Interviewer: How does a small helical binder cover a site where greasy and aromatic side chains lie among charged ones, on a mixture of strands, helices and loops? That is the problem posed by gamma-glutamylcyclotransferase from Desulfovibrio.

The target sequence is: MDITASFDRYGRKDKQYYFAYGSNMHPAQVGTRCTAPHAVCTACLADHKLAFYGRNRVWDGGMETVVPAPGREVWGVLYELSFGDSLSLDMWGHARLDGGGVYFHYPVLLLDGAGNEHAAVLYKKDVLGKPVPPSSEYMAFIMEAARQRALPPRYLQILETMESTPARYEVPRAEKQLRGVLVEATCRECAG

The starting minibinder is: MKRRELEEEFEELIEMFESAGNPAAEFFANFMIQRYAYYMGKVLKRYIKELKKVLKEFGLLED

Predicted complex (target, then binder):
Amino acid sequence: MDITASFDRYGRKDKQYYFAYGSNMHPAQVGTRCTAPHAVCTACLADHKLAFYGRNRVWDGGMETVVPAPGREVWGVLYELSFGDSLSLDMWGHARLDGGGVYFHYPVLLLDGAGNEHAAVLYKKDVLGKPVPPSSEYMAFIMEAARQRALPPRYLQILETMESTPARYEVPRAEKQLRGVLVEATCRECAG
Amino acid sequence: MKRRELEEEFEELIEMFESAGNPAAEFFANFMIQRYAYYMGKVLKRYIKELKKVLKEFGLLED
């Protein structure tokens, strides 16, 4: 194999398209994590549903992912990012590339309200064990983000019915010792 | 594993995405190539793991 020919592919600087369906939908949070995020549109991931797994110590509950679910859909925000902002989200979103992180990059094809298709990447979480409900506080943060982004009313109704459990301690929890986790709590402090 | 062997594996996995006939897979290949180029290959094992995870989700690689 010609290594030089392989490296020719590496010079392309295409735009980075990111689908946010959880806390990064919140304008204040994404604005803290990115220098110039551009919200292109709201968009839909078909044949998936929102689900929560693991347990995050900052929010004391499950963290969002998407799982296959025929006939169901997940709504969110399509961002166009600079390469630098895309890397910054990796640091904040715990999309660790060593395979030991909480999230990994996953390619999707989205539909916007006009029926146009968009190729993008989302952060998908490994599904290990049983579902774990988000804390009510985390779900409220996601719900506020969804409202500010004017996601479809029917989707907002679905989010309102999702199971959640009140956090056992004050959240979000600001701990310097949370390894590999950038402090998401600062976005709640940004007053929405 | 030697760097050259990892680079060959990375390229093989990328070709699977490029050959999938799927706009999202083609976009993803380029997305991952840009990250590889930025880090100058320093995180190659990490990228290989991530590509394999996605292929397993696609049903194109064994668990």

Designer: It has to bury nonpolar surface while leaving polar groups a partner or access to water. All the structures and binding effects here are computed, and none is measured. Each mutant is compared with the parent, the best design up to that point.

Interviewer: What do E11Y and E15Y do in the binder's first helix?

Designer: E11 rests against target M1, while E15 has no lasting partner. Predicted binding is unchanged, so the parent stays. Y11 reaches target Y10 as well as M1, apparently to little benefit, and Y15 remains unengaged.

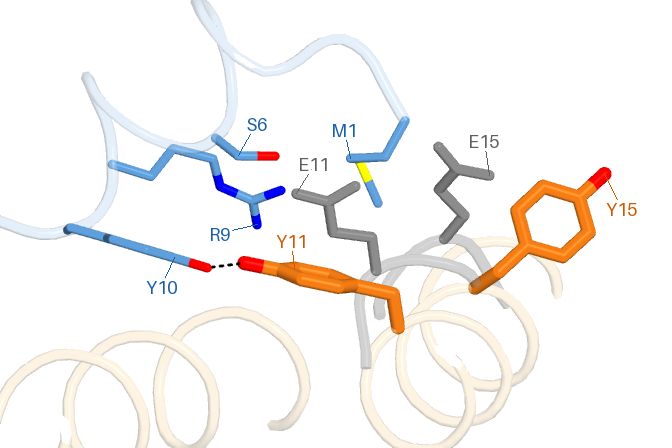
E11Y and E15Y near target M1, S6, R9 and Y10, with old side chains gray, new ones orange and target residues blue. In every panel, a dashed line is a polar contact in that particular model; the text counts only contacts that most of the models share.

Interviewer: And P23L with F28W, in the second helix?

Designer: P23 grazes target A119, and F28 sits against target H105, P107 and V121. The pair is predicted to be very harmful and is dropped. No reliable binding arrangement emerges. Tryptophan may be too bulky here, though replacing the proline could also matter.

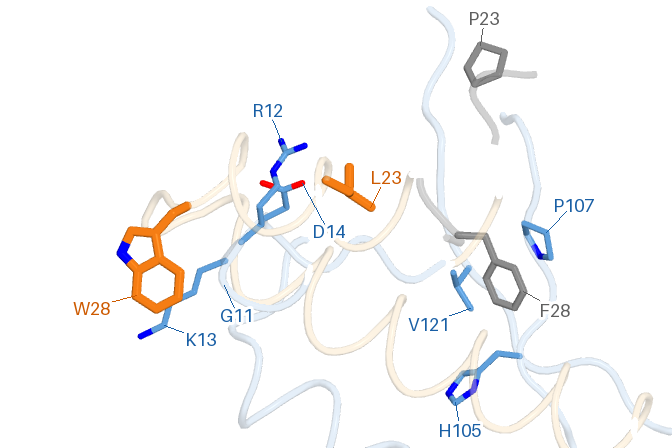
F28W and P23L laid onto the parent's pose, with target H105, P107 and V121.

Interviewer: What about shortening an acid in the third helix, with E57D?

Designer: E57 lies against target Y106 and K124. The mutation is predicted to be harmless, but isn't kept. D57 loses K124 and hydrogen bonds to Y106, while binder F58 loses its own Y106 contact. These changes may cancel.

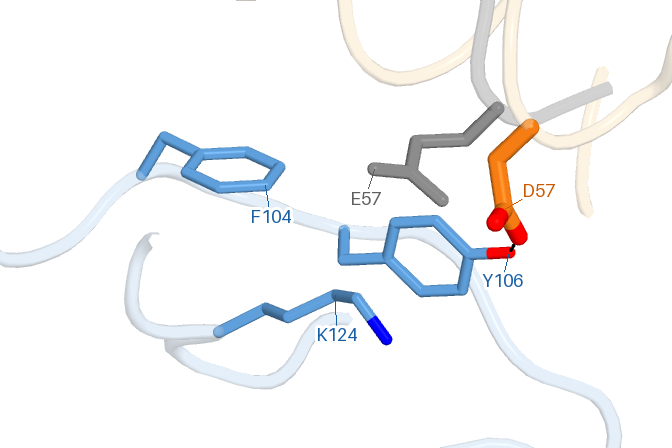
E57D beside target F104, Y106 and K124.

Interviewer: How do F31N and V54A fare together?

Designer: F31 contacts target Q16, H105 and V121, and V54 covers target F104, Y106 and P107. The calculation strongly disfavors this mutant, which is discarded. It has no dependable placement, probably because both mutations remove nonpolar bulk from the interface, but their effects can't be separated.

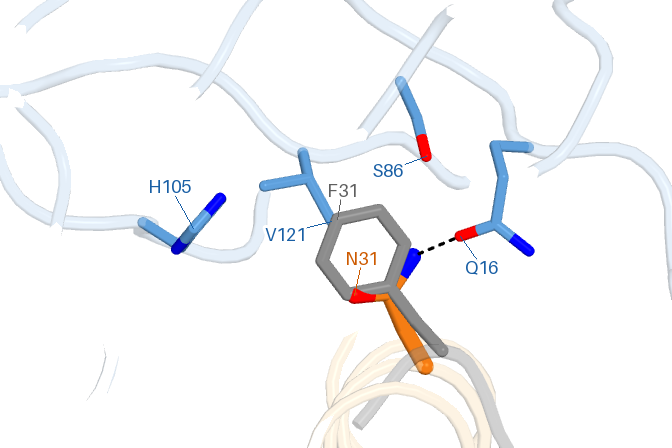
F31N among target Q16, S86, H105 and V121.

Interviewer: Suppose F28W is paired with K53W?

Designer: F28 meets target H105, P107 and V121, while K53 leans on target F104 and forms a salt bridge with D126. Predicted affinity decreases sharply, and the parent stands. Again the complex is uncertain. Both mutants containing F28W fare badly, suggesting limited room there, although that mutation never appears alone.

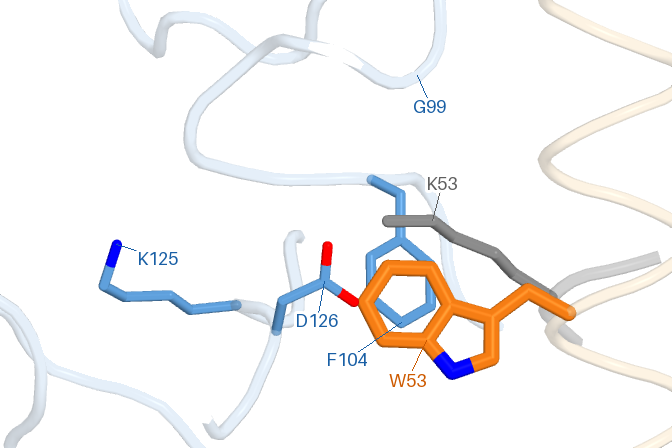
K53W laid onto the parent's pose, near target F104 and D126.

Interviewer: What happens with E11N and E50V?

Designer: E11 touches target M1, and E50, in the third helix, lies on target F104 and hydrogen bonds to H105. The combination is computed to be unfavorable and is set aside. There is no trustworthy pose to inspect. Valine's side chain cannot form that hydrogen bond, a plausible cause, but E11N may contribute.

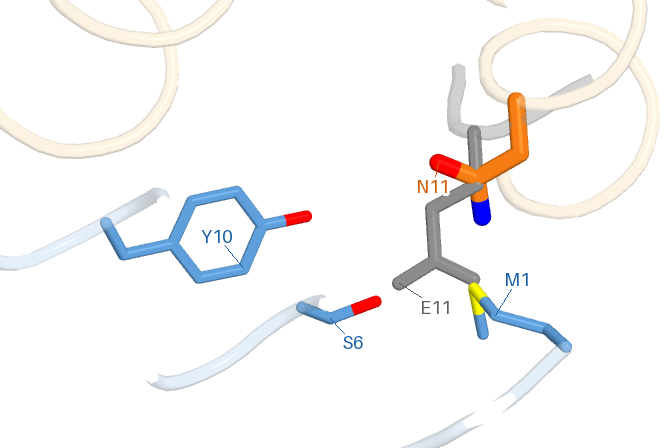
E11N near target M1, S6 and Y10.

Interviewer: And R4E with Y39T?

Designer: R4, in the first helix, has no regular partner, and Y39, in the second, only brushes target L87. Predicted binding is improved, and this becomes the parent. Neither new residue holds a contact, but binder P23, N30 and R46 pick up target L109, Y10 and H94, respectively. The benefit may be indirect.

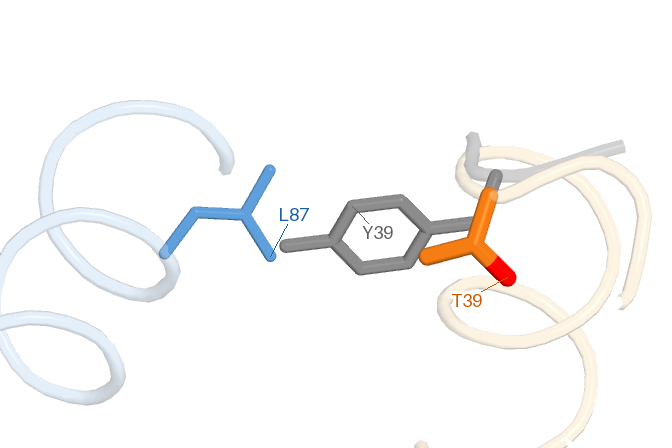
Y39T beside target L87.

Interviewer: How about A24V and K49R?

Designer: A24, in the second helix, nestles against target P107, V108 and L109, while K49, in the third, now has no stable contact. The calculation favors the pair, so both carry forward. The binder shifts, with V24 against P107 and L109 and R49 just reaching target E189. Valine may fill that nonpolar patch better, though neither mutation can take sole credit.

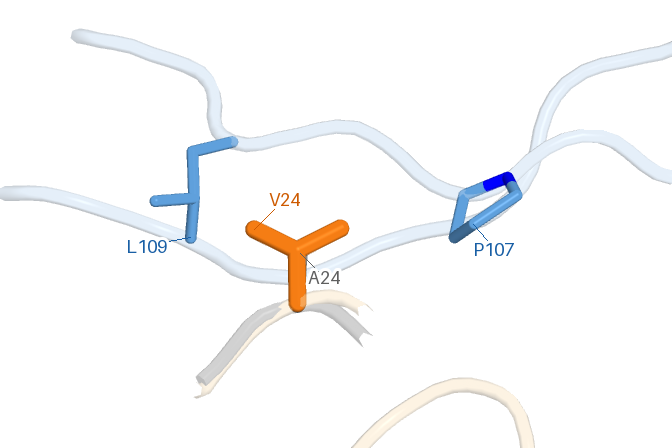
A24V with target P107 and L109, the old binder laid onto the new pose.

Interviewer: What comes of E26D and M40G?

Designer: Neither E26, in the second helix, nor M40, in the following loop, consistently touches the target. Predicted affinity increases, making this the parent. The replacements make no lasting contacts either, so local packing doesn't explain the gain. Elsewhere, binder E18 recovers a salt bridge to target R9, and binder V24 reaches target V108.

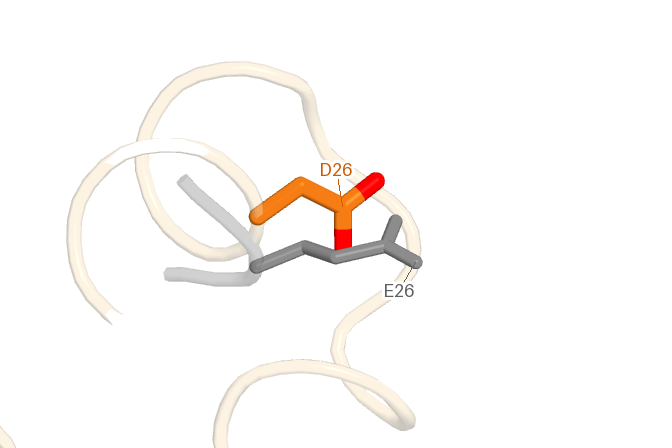
E26D, with no target residue close enough to draw.

Interviewer: What does F27H do by itself?

Designer: F27, in the second helix, covers target A119, A120 and V121 on a strand. Predicted binding is reduced, so phenylalanine stays. Histidine keeps both alanines but loses V121. A smaller, more polar ring probably suits this greasy surface less well.

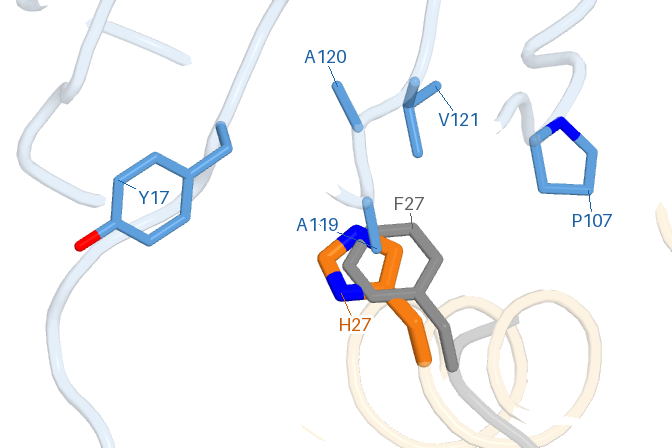
F27H near target A119, A120 and V121.

Interviewer: And removing a charge with E50Q?

Designer: E50 rests on target F104 and H105, hydrogen bonding to the latter. The mutation is computed to be neutral and isn't adopted. Glutamine keeps a hydrogen bond to H105 and gains contact with target D98, suggesting that the charge is dispensable here.

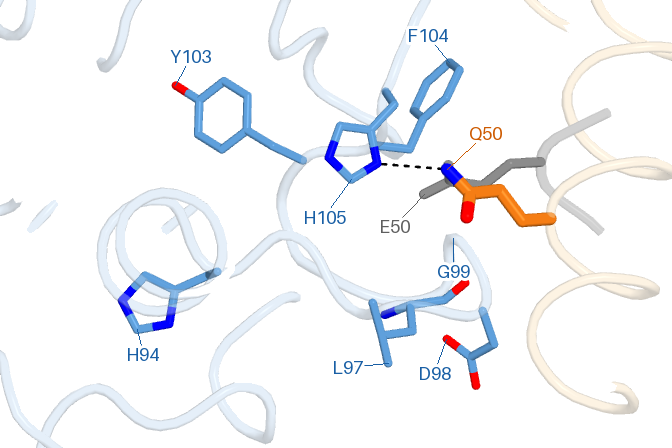
E50Q among target D98, F104 and H105.

Interviewer: What about F31P with Q34D?

Designer: F31 lies against target Q16, H105 and V121. Q34 touches target Y10 and F83, with hydrogen bonds to Q16 and the Y10 backbone. This mutant is computed to be highly unfavorable and is dropped. Its placement is unresolved. Proline removes the aromatic ring and probably distorts the second helix, while the shorter aspartate may add to the damage.

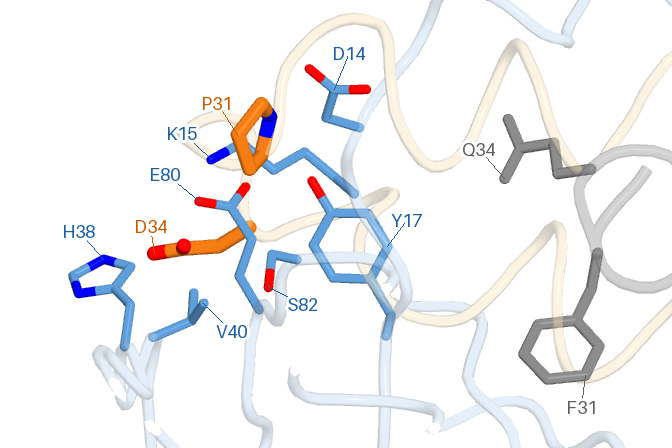
Q34D and F31P laid onto the parent's pose, near target D14, K15 and Y17.

Interviewer: How do E15D and F27L compare with the parent?

Designer: E15 skims target M1, and F27 spans target A119, A120 and V121. The pair is predicted to be harmful, so neither is kept. D15 still skims M1, but L27 loses V121, just as histidine does. Since leucine is nonpolar, the inference is that phenylalanine's size and shape matter too.

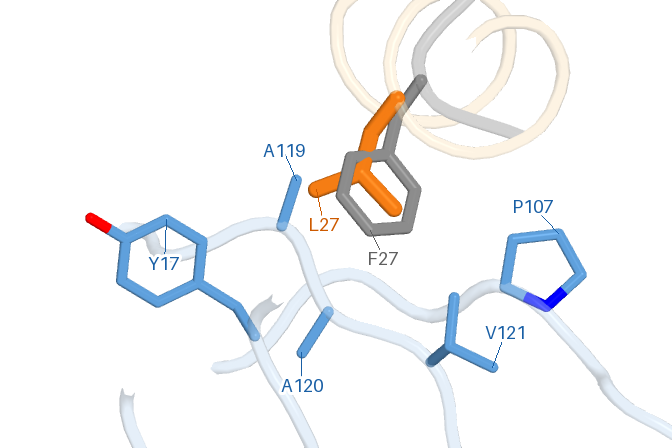
F27L beside target A119, A120 and V121.

Interviewer: And F58W, in the third helix?

Designer: F58 sits on target Y106 and P107. The mutation is predicted to be helpful and joins the parent. Tryptophan keeps both contacts and adds a hydrogen bond to Y106, so its ring NH probably supplies something phenylalanine lacks. Binder R35 also gains a hydrogen bond to target H105, which may contribute.

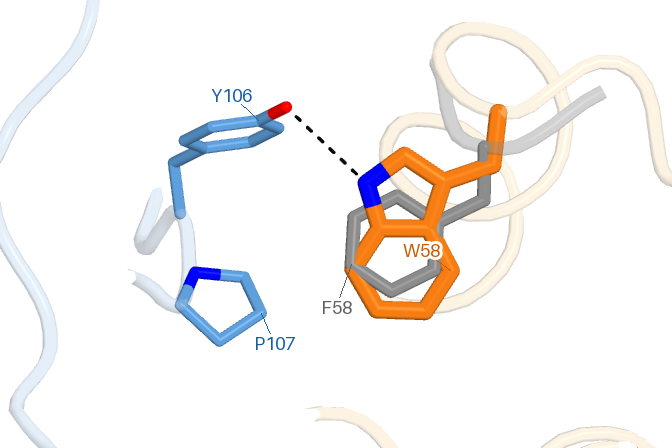
F58W with target Y106 and P107, the old binder laid onto the new pose.

Interviewer: What if E57D comes with P23Q?

Designer: P23 now has no persistent partner, while E57 touches target Y106 and forms a salt bridge with K124. Predicted affinity holds level, and the parent is retained. Q23 lightly meets target L109 and E117. D57 again trades K124 for a hydrogen bond to Y106, apparently an even exchange.

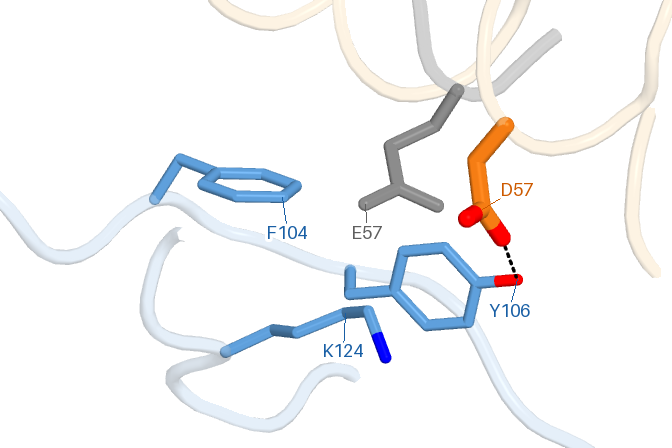
E57D near target F104, Y106 and K124.

Interviewer: What follows from Y38N and K53L?

Designer: Y38, in the second helix, lies on target F83 and L87. K53 contacts target F104 and D126, holding the latter by a salt bridge and a hydrogen bond to its backbone. Predicted binding is unchanged, so neither mutation carries forward. N38 keeps F83, loses L87 and hydrogen bonds to the backbone of target R12. L53 retains only the packing, so the salt bridge may be expendable, or its loss offset.

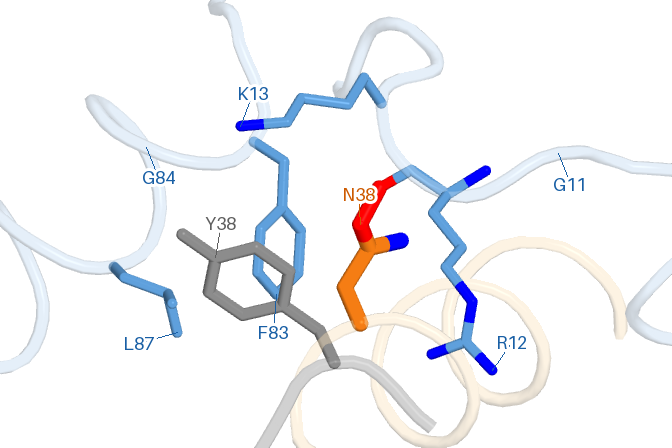
Y38N among target R12, F83 and L87.

Interviewer: And V24I with K53M?

Designer: V24 touches target P107, V108 and L109, and K53 has those same ties to target F104 and D126. The pair is predicted to be harmless, leaving the parent in place. I24 keeps P107 and L109 but loses V108. M53, like leucine, lies against both partners without a charge, again suggesting that packing can suffice there.

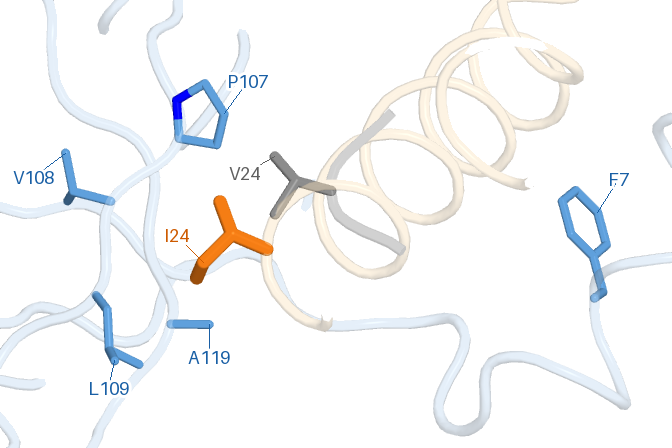
V24I beside target P107, V108 and L109.

Interviewer: Which design comes out best overall?

Designer: The one carrying R4E, A24V, E26D, Y39T, M40G, K49R and F58W. Its predicted binding is greatly improved over the start, and its interface is modelled with confidence.

Its sequence is: MKREELEEEFEELIEMFESAGNPVADFFANFMIQRYAYTGGKVLKRYIRELKKVLKEWGLLED

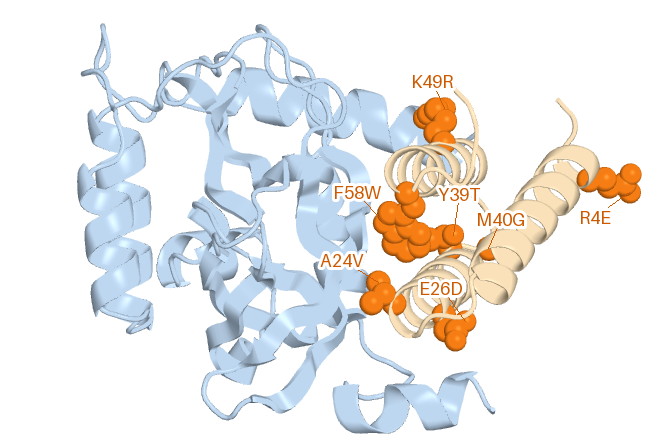
The whole final complex, with the target pale blue, the binder pale orange and side chains that differ from the start as orange spheres.

Interviewer: So what does this target want from a binder?

Designer: The predictions favor two helices laying nonpolar side chains across the target's strands, around F104 to L109 and A119 to V121. On the binder, that means phenylalanine at 27 and, judging from paired mutations, at 28 and 31. Valine or isoleucine fits at 24, valine at 54, and tryptophan at 58, where it both packs and hydrogen bonds.

Around that core, the favored model has binder R35 paired with target D90, and glutamate or glutamine at binder position 50 can hydrogen bond to target H105. The salt bridges from binder positions 53 and 57 look negotiable when packing remains, and changes away from direct contacts can help. The calculation disfavors histidine or leucine at 27, along with mutants that enlarge 28 to tryptophan, put valine at 50, shrink 31 and 54 together, or place proline at 31.